Our starting design is a 70-residue minibinder that lays two helices against a mostly helical face of its target, a bacterial DNA-binding transcriptional regulator of the HxlR family.

Here is the target: MDGSEPRCPSFSVDCPSRLLIDQIADKWSMMVLTVLDNGPMRFNEIKRHLEGVTQKALTQCLRRLERNGLVRREVATTGVLAVSYEITPLGRTLQPPFRALYAWTMAHLGEVETARDRFDARSA

And here is the starting binder: SNNERQKKRLREPFRFFVRLIRNAKSRKQKERIAAIAIAFFEEVAALTKNEEIKRLIRELIREVKEAAAQ

A model of the two together, with the target as the first chain:
């Protein structure tokens, strides 16, 4: 109780919020959470909804989502072992900010590409 | 043109949402996915000043609603 200042200023490399963003800010996370809004699904069902995802990329995405409490992995314990994934209530709270980010990219990608082209032309 | 390229890019999320709607197992799931898709497209329309893109988005929203009604 020494009256310490907060240990995690918003610009710190070690800030827990920044570390969390590093874990979940990839292109498959939003799509996986949207797919799981249909209810629990097995790995191959999820993969079939995501055009272009590799097995390795989906595996790592699901592990990060599970580790951070956004997805729950469930194992049936009666009869044949069956593994499924389900979005958690916490995971559902992440869908609106992810949706807003993707809407921004759809609205502005042309402008971003123009800026990128101008930058690259200077470097040629 | 840049408009044609952007129209083409909007079809990717449209196909994704329609596939999810058609594969949904209940009316409640179809309605929930449709609401997500509509909110996404409405956010895109609010961010652009391009009237041709806004017109396409209105058409895509109509088609999402139709898919959810099936």
């Amino acid at each position: 109780m020494d009256g310490s200042e907060p240990r995690c200023p918003s610009f710190s490399v070690d800030c827990p919020s920044r570390l969390l963003i590093d874990q979940i800010a990839d292109k498959w996370s939003m799509m996986v959470l949207t797919v799981l809004d249909n209810g629990p699904m097995r790995f191959n069902e999820i993969k079939r909804h995501l055009e272009g995802v590799t097995q390795k990329a989906l595996t790592q995405c699901l592990r990060r989502l599970e580790r951070n409490g956004l997805v729950r992995r469930e194992v049936a314990t009666t009869g044949v072992l069956a593994v499924s994934y389900e979005i958690t209530p916490l995971g559902r709270t992440l869908q609106p900010p992810f949706r807003a980010l993707y809407a921004w990219t759809m609205a502005h990608l042309g402008e971003v590409e123009t800026a990128r082209d101008r930058f690259d032309a200077r470097s040629a | 043109s840049n408009n044609e390229r952007q129209k083409k890019r909007l079809r990717e999320p449209f196909r994704f949402f329609v596939r999810l709607i058609r594969n949904a197992k209940s009316r409640k799931q179809k309605e929930r996915i449709a609401a997500i898709a509509i909110a996404f497209f409405e956010e895109v329309a609010a961010l652009t000043k391009n009237e041709e893109i806004k017109r396409l988005i209105r058409e895509l929203i109509r088609e999402v609603k139709e898919a959810a009604a099936q």

Every structure and binding outcome we discuss is a computational prediction, not an assay result.

On the binder's first helix, Leu10 and Pro13 rest against target Met106, while Phe16 covers target Met31, Thr34 and Val35. The second helix runs from a polar patch at target Asp37 and Asn38 to a greasier one around target Ala103, where binder Phe40, Val44 and Leu47 settle. Each swap changes the binder, and each design is compared with the best so far, the parent sequence.

We begin with Pro13 to Asp, at a proline touching target Met106. The swap seems to diminish predicted affinity, so we drop it. No reliable bound arrangement emerges, plausibly because a charged carboxylate is costly to bury against methionine.

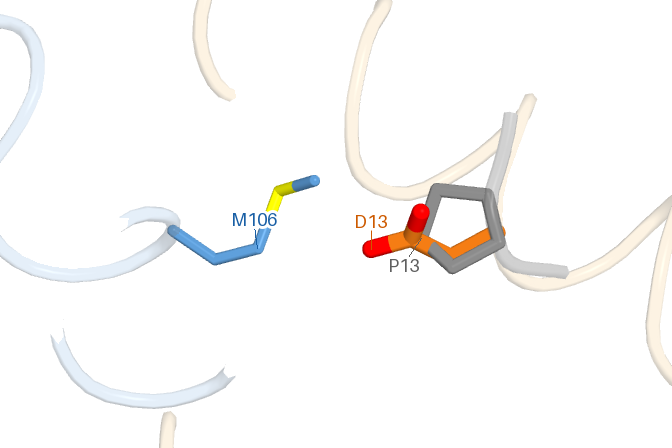
Pro13 to Asp is laid onto the earlier pose beside target Met106, with the old side chain gray, the new one orange and target residues blue. Only one of the repeated predictions is pictured each time, with dashes for its possible hydrogen bonds; some don't hold up in repeat predictions, and the text doesn't count them.

Next come Leu10 to Trp, Arg32 to Leu and Ile33 to His. The leucine touches target Met106, the arginine pairs with target Asp37 near the like-charged Arg92, and the isoleucine meets target Asn38. For this trio, predicted binding is lower, and the parent sequence stays. The binder's placement becomes uncertain; added bulk or a lost salt bridge could be responsible.

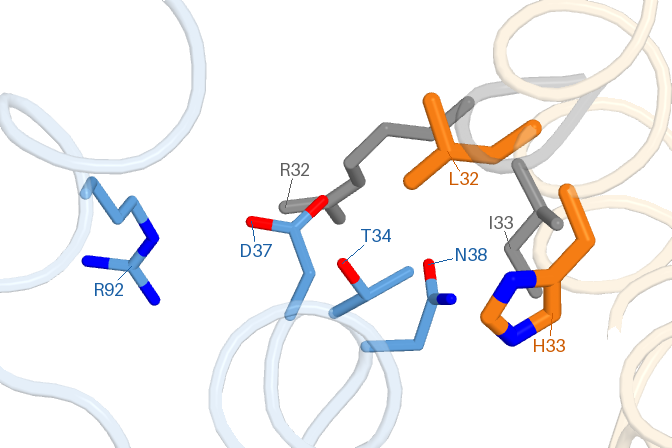
Arg32 to Leu and Ile33 to His appear with target Thr34, Asp37, Asn38 and Arg92.

Now take Arg19 to Pro, where the arginine forms a salt bridge with target Glu51. Modelled binding strength seems level with the parent sequence, which we keep. Proline finds no lasting partner, suggesting that this bridge contributes little.

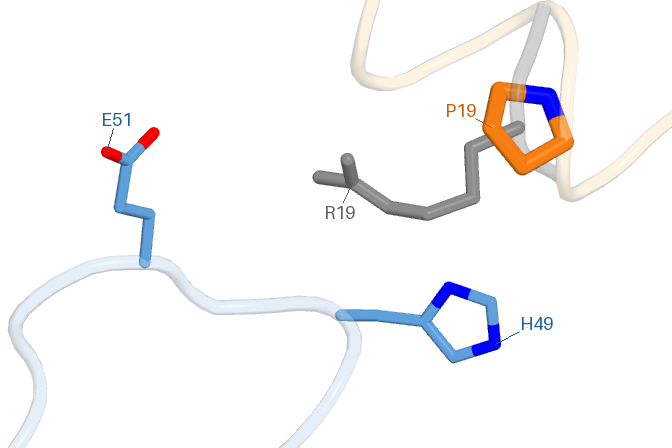
Arg19 to Pro is shown with target His49 and Glu51.

What about Ile36 to His? The isoleucine only grazes target Asp37 and Arg99. For predicted binding, the swap is beneficial, and we carry it forward. Histidine lies against target Gln95 and Arg99, and its polar ring probably suits these surroundings better than a hydrocarbon does.

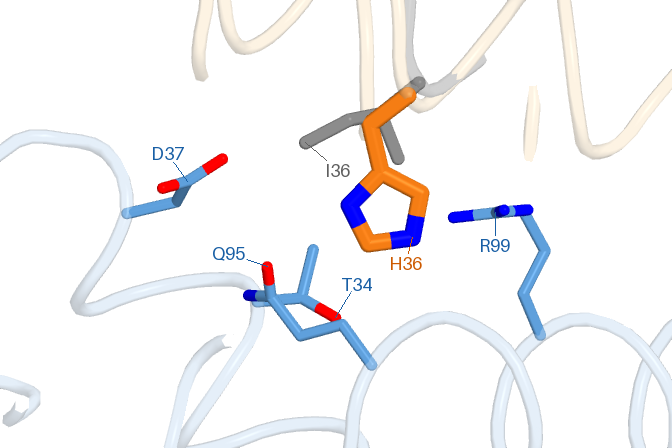
Ile36 to His is shown among target Thr34, Asp37, Gln95 and Arg99.

Then we have Gln6 to Trp, Asn23 to His and Val44 to Leu. The glutamine hydrogen-bonds to the backbone of target Met106, the asparagine brushes target Asn38 and His49, and the valine sits on target Ala103, Met106 and Ala107. Computed affinity trails that of the parent sequence, so we move on. There is no dependable pose to inspect, but tryptophan may forfeit the hydrogen bond, or leucine may crowd its patch.

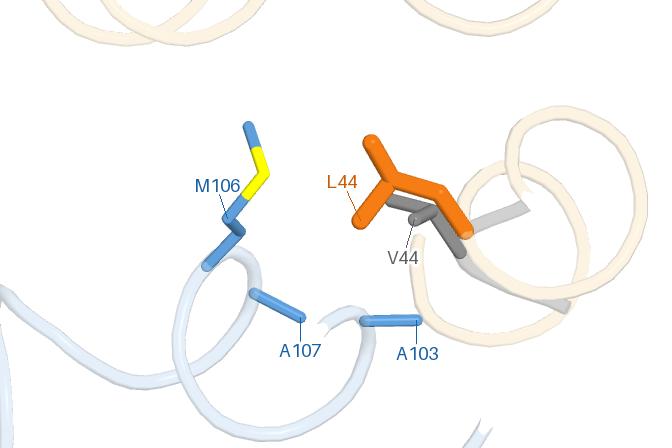
Val44 to Leu faces target Ala103, Met106 and Ala107.

Consider Phe40 to Leu, replacing a ring that contacts target Arg99, Tyr102, Ala103 and Met106. This seems to leave predicted affinity intact, and the parent sequence stands. Leucine reaches the same partners, so an aromatic ring appears unnecessary.

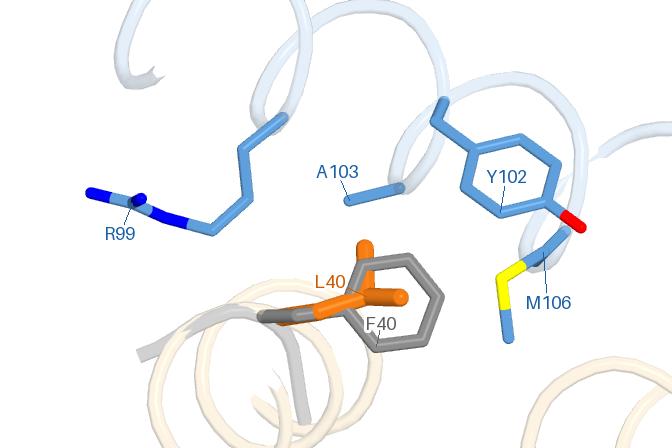
Phe40 to Leu appears with target Arg99, Tyr102, Ala103 and Met106.

Another design combines Pro13 to Asp, His36 to Ile and Ala46 to Glu. Here the proline touches target Tyr102 and Met106, the histidine meets target Gln95 and Arg99, and the alanine has no regular partner. Predicted binding is far lower, and we discard the design. It has no trustworthy pose, perhaps because it repeats one harmful swap and reverses a helpful one.

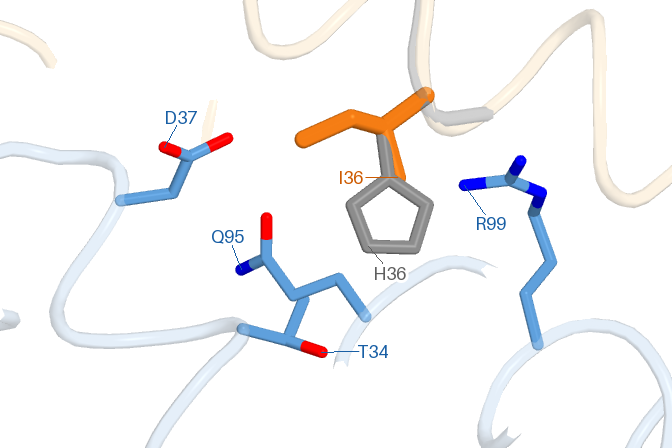
His36 to Ile is laid onto the earlier pose beside target Thr34, Asp37, Gln95 and Arg99.

We turn to Leu20 to Asp, Lys25 to Glu and His36 to Phe. The leucine lies on target Thr34, Val35 and His49, the loop lysine skims target Asn38 and Pro40, and the histidine still meets target Gln95 and Arg99. Modelled binding strength seems far lower than for the parent sequence, which stays. No convincing complex forms. Burying aspartate against valine is a reasonable suspect, though we cannot separate the swaps.

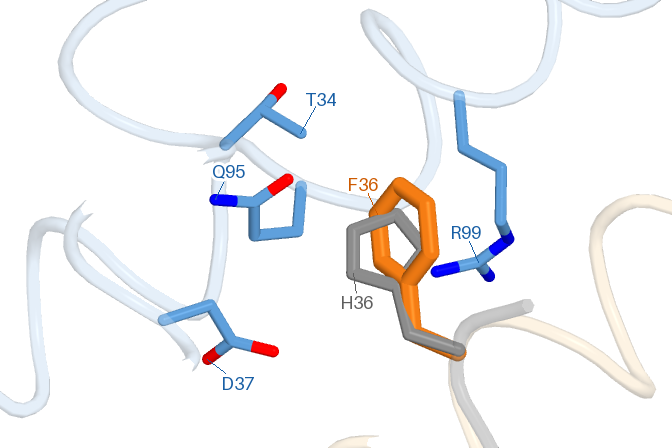
His36 to Phe is drawn with target Thr34, Asp37, Gln95 and Arg99.

Arg5 to Ala shortens a side chain that just reaches target Glu113. For predicted binding, this is inconsequential, and we retain arginine. Alanine makes no persistent contact, but there was probably little to lose.

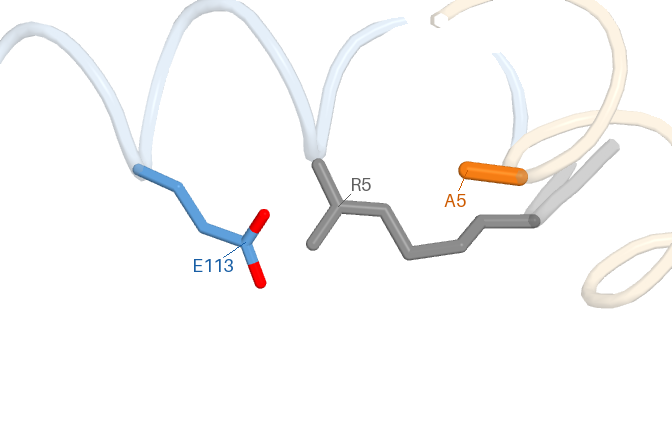
Arg5 to Ala is shown with target Glu113.

Now try Phe16 to Tyr, Leu20 to Val and Ala24 to Asp. The first two share target Thr34 and Val35, reaching Met31 and His49 respectively, while the loop alanine brushes target Asn38. Expected affinity falls short of the parent sequence's, so nothing carries over. The pose is unresolved; a new hydroxyl and a shorter side chain might spoil the nonpolar fit.

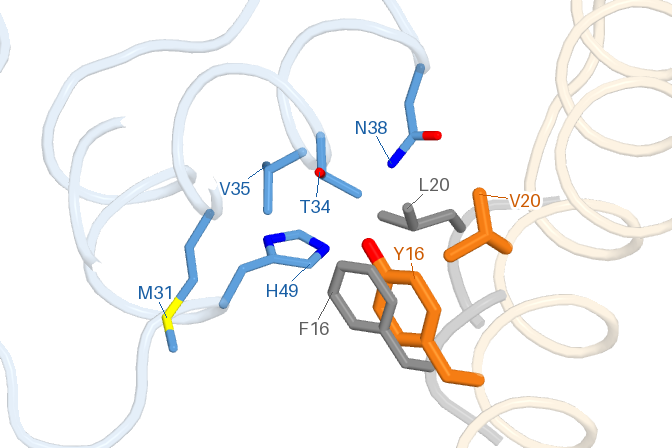
Phe16 to Tyr and Leu20 to Val appear with target Met31, Thr34, Val35, Asn38 and His49.

Next are Asn2 to Gly, Ile33 to Met and Ala35 to Gly. Only the isoleucine consistently touches the target, at Asn38. Together they seem to enhance predicted affinity, giving us a new parent sequence. Methionine spans target Asp37 and Asn38, while neither glycine engages. Its flexible reach may help, but the credit belongs to the set.

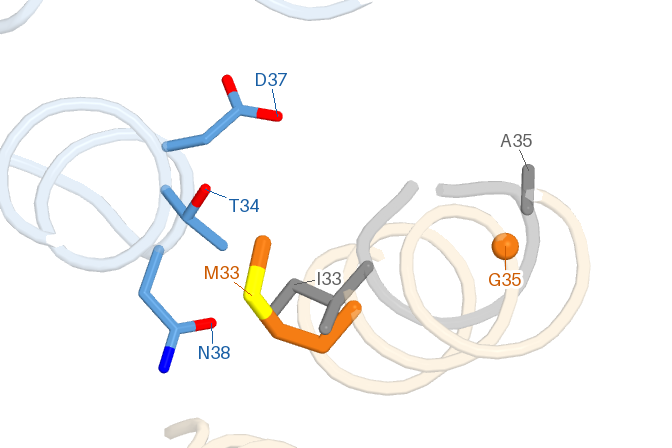
Ile33 to Met and Ala35 to Gly are drawn with target Thr34, Asp37 and Asn38.

With Val44 to Ala, we revisit the valine on target Ala103, Met106 and Ala107. Computed binding is lower, so valine stays. Alanine reaches only target Ala103, presumably leaving the patch underfilled in this design.

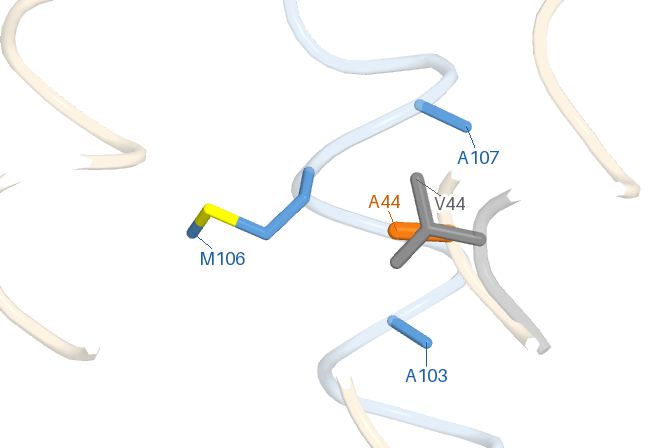
Val44 to Ala faces target Ala103, Met106 and Ala107.

Now come Pro13 to Val, Gln29 to Phe and Glu43 to Gln. The proline touches target Met106, the glutamine hydrogen-bonds to the backbone of target Asn38, and the glutamate engages target Arg99 and the Ala100 backbone. Predicted binding strength seems level with the parent sequence, which we keep. Valine meets target Tyr102 and phenylalanine lies on target Asn38 and Gly39, but both backbone hydrogen bonds and the Arg99 salt bridge disappear. New packing may offset those losses.

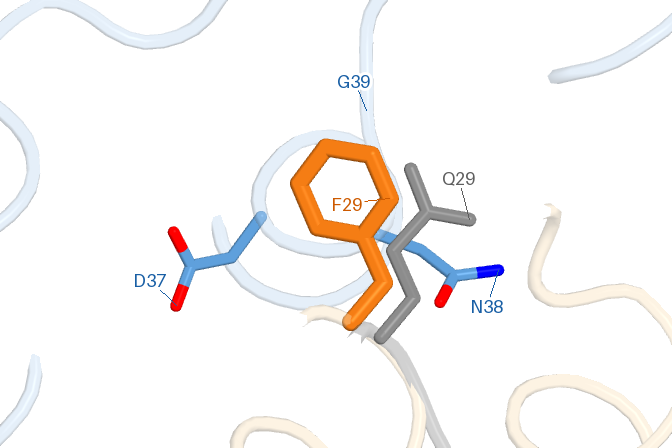
Gln29 to Phe appears with target Asp37, Asn38 and Gly39.

We return to Arg5 to Ala, with the arginine now forming a salt bridge to target Glu113. For modelled binding, the swap makes no real difference and is not adopted. Alanine loses the bridge, which may be worth little in competition with water.

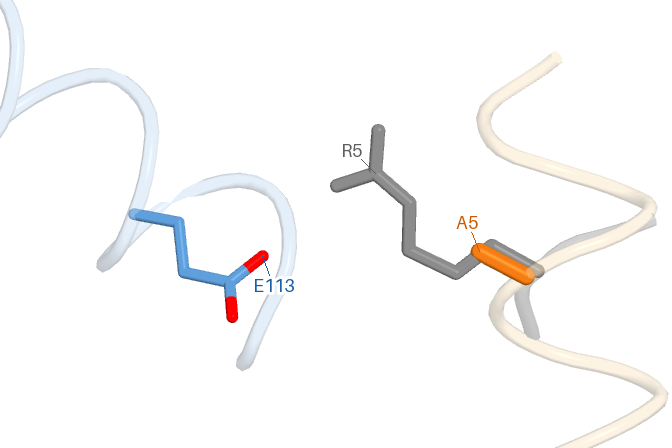
Arg5 to Ala is drawn beside target Glu113.

Take Gln29 to Glu, His36 to Ser and Glu43 to Asp. The glutamine bonds to target Asn38, the histidine now touches target Thr34 and hydrogen-bonds to Asp37, and the glutamate pairs with target Arg99. Predicted affinity trails that of the parent sequence, so we pass. The new Glu29 still touches target Asn38 but loses its hydrogen bond, while serine and aspartate hardly reach the target. They may simply be too short.

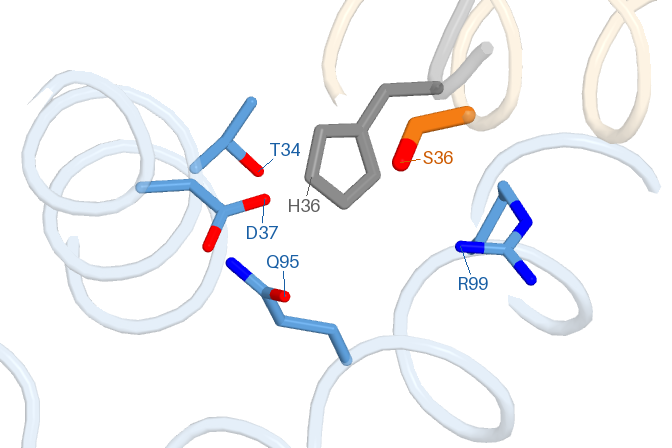
His36 to Ser is shown among target Thr34, Asp37, Gln95 and Arg99.

Then come Arg19 to His, Glu31 to Asp and Ala37 to Gly. Only the arginine has a regular partner, target Glu51. These swaps seem to enhance computed affinity, and all enter the parent sequence. Histidine rests against target His49 and hydrogen-bonds to it, and binder Asn23 joins that contact. This may explain the gain, although the other swaps, still without partners, could act indirectly.

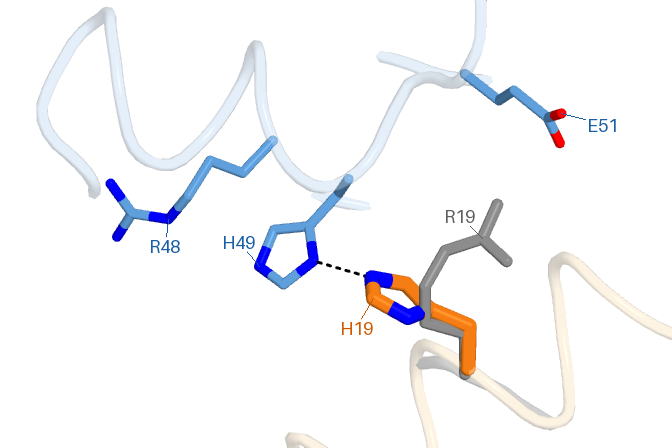
Arg19 to His appears with target Arg48, His49 and Glu51.

Consider Ser26 to Thr, Phe40 to Leu and Val44 to Ala. The loop serine has no stable contact, the phenylalanine covers target Arg99, Tyr102, Ala103 and Met106, and the valine meets target Ala103, Met106 and Ala107. For this combination, predicted binding is higher, and we adopt it. Threonine stays unengaged, leucine keeps the ring's partners, and alanine now reaches both target Ala103 and Met106. Elsewhere, binder Arg5, Gln6 and Arg32 gain polar contacts. Tried singly in earlier parent sequences, the leucine is neutral and the alanine harmful, so context seems to matter. Perhaps shrinking both lets the helix settle differently.

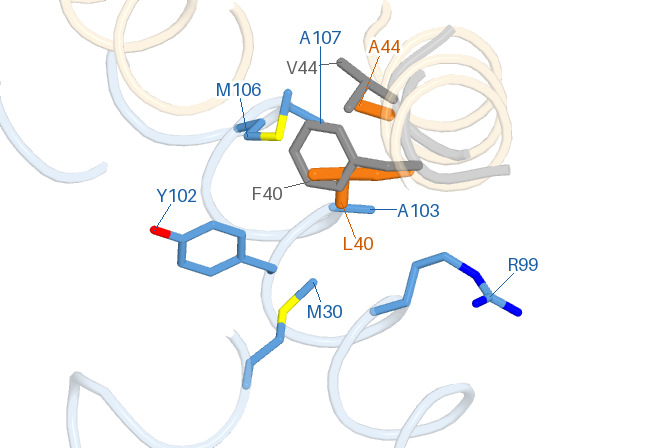
Phe40 to Leu and Val44 to Ala appear with target Met30, Arg99, Tyr102, Ala103, Met106 and Ala107.

That design is our best overall, predicted to bind far better than the start. It carries Gly2, His19, Thr26, Asp31, Met33, Gly35, His36, Gly37, Leu40 and Ala44.

Here is its sequence: SGNERQKKRLREPFRFFVHLIRNAKTRKQKDRMAGHGIALFEEAAALTKNEEIKRLIRELIREVKEAAAQ

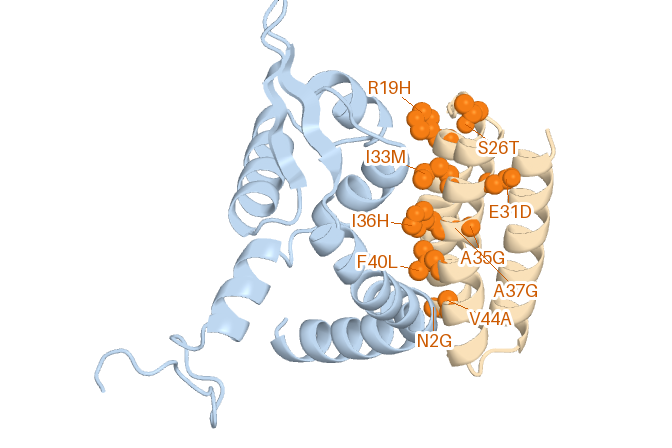
The whole final complex shows the target in pale blue and the binder in pale orange, with side chains that differ from the start as orange spheres.

So what does this target want? The predictions favor a nonpolar core, with binder Leu10, Pro13, Leu40, Phe41, Ala44 and Leu47 along the target helix bearing Ala103 and Met106, and binder Phe16 and Leu20 around target Val35. Binder positions 40 and 44 seem best sized together.

Around that core, they favor polar side chains with enough reach. Binder His36, near target Thr34 and Asp37, is the only gain traced to a single swap. Binder His19 at target His49 and the flexible Met33 at target Asn38 are supported only in combinations, while binder Gln6 and Gln29 supply hydrogen bonds to the target's backbone.

The predictions discourage aspartate at binder position 13 and, less directly, aspartate at 20 or shortened side chains at 36 and 43. They also caution against relying on salt bridges from binder positions 5 and 19, which can go with little change in expected affinity.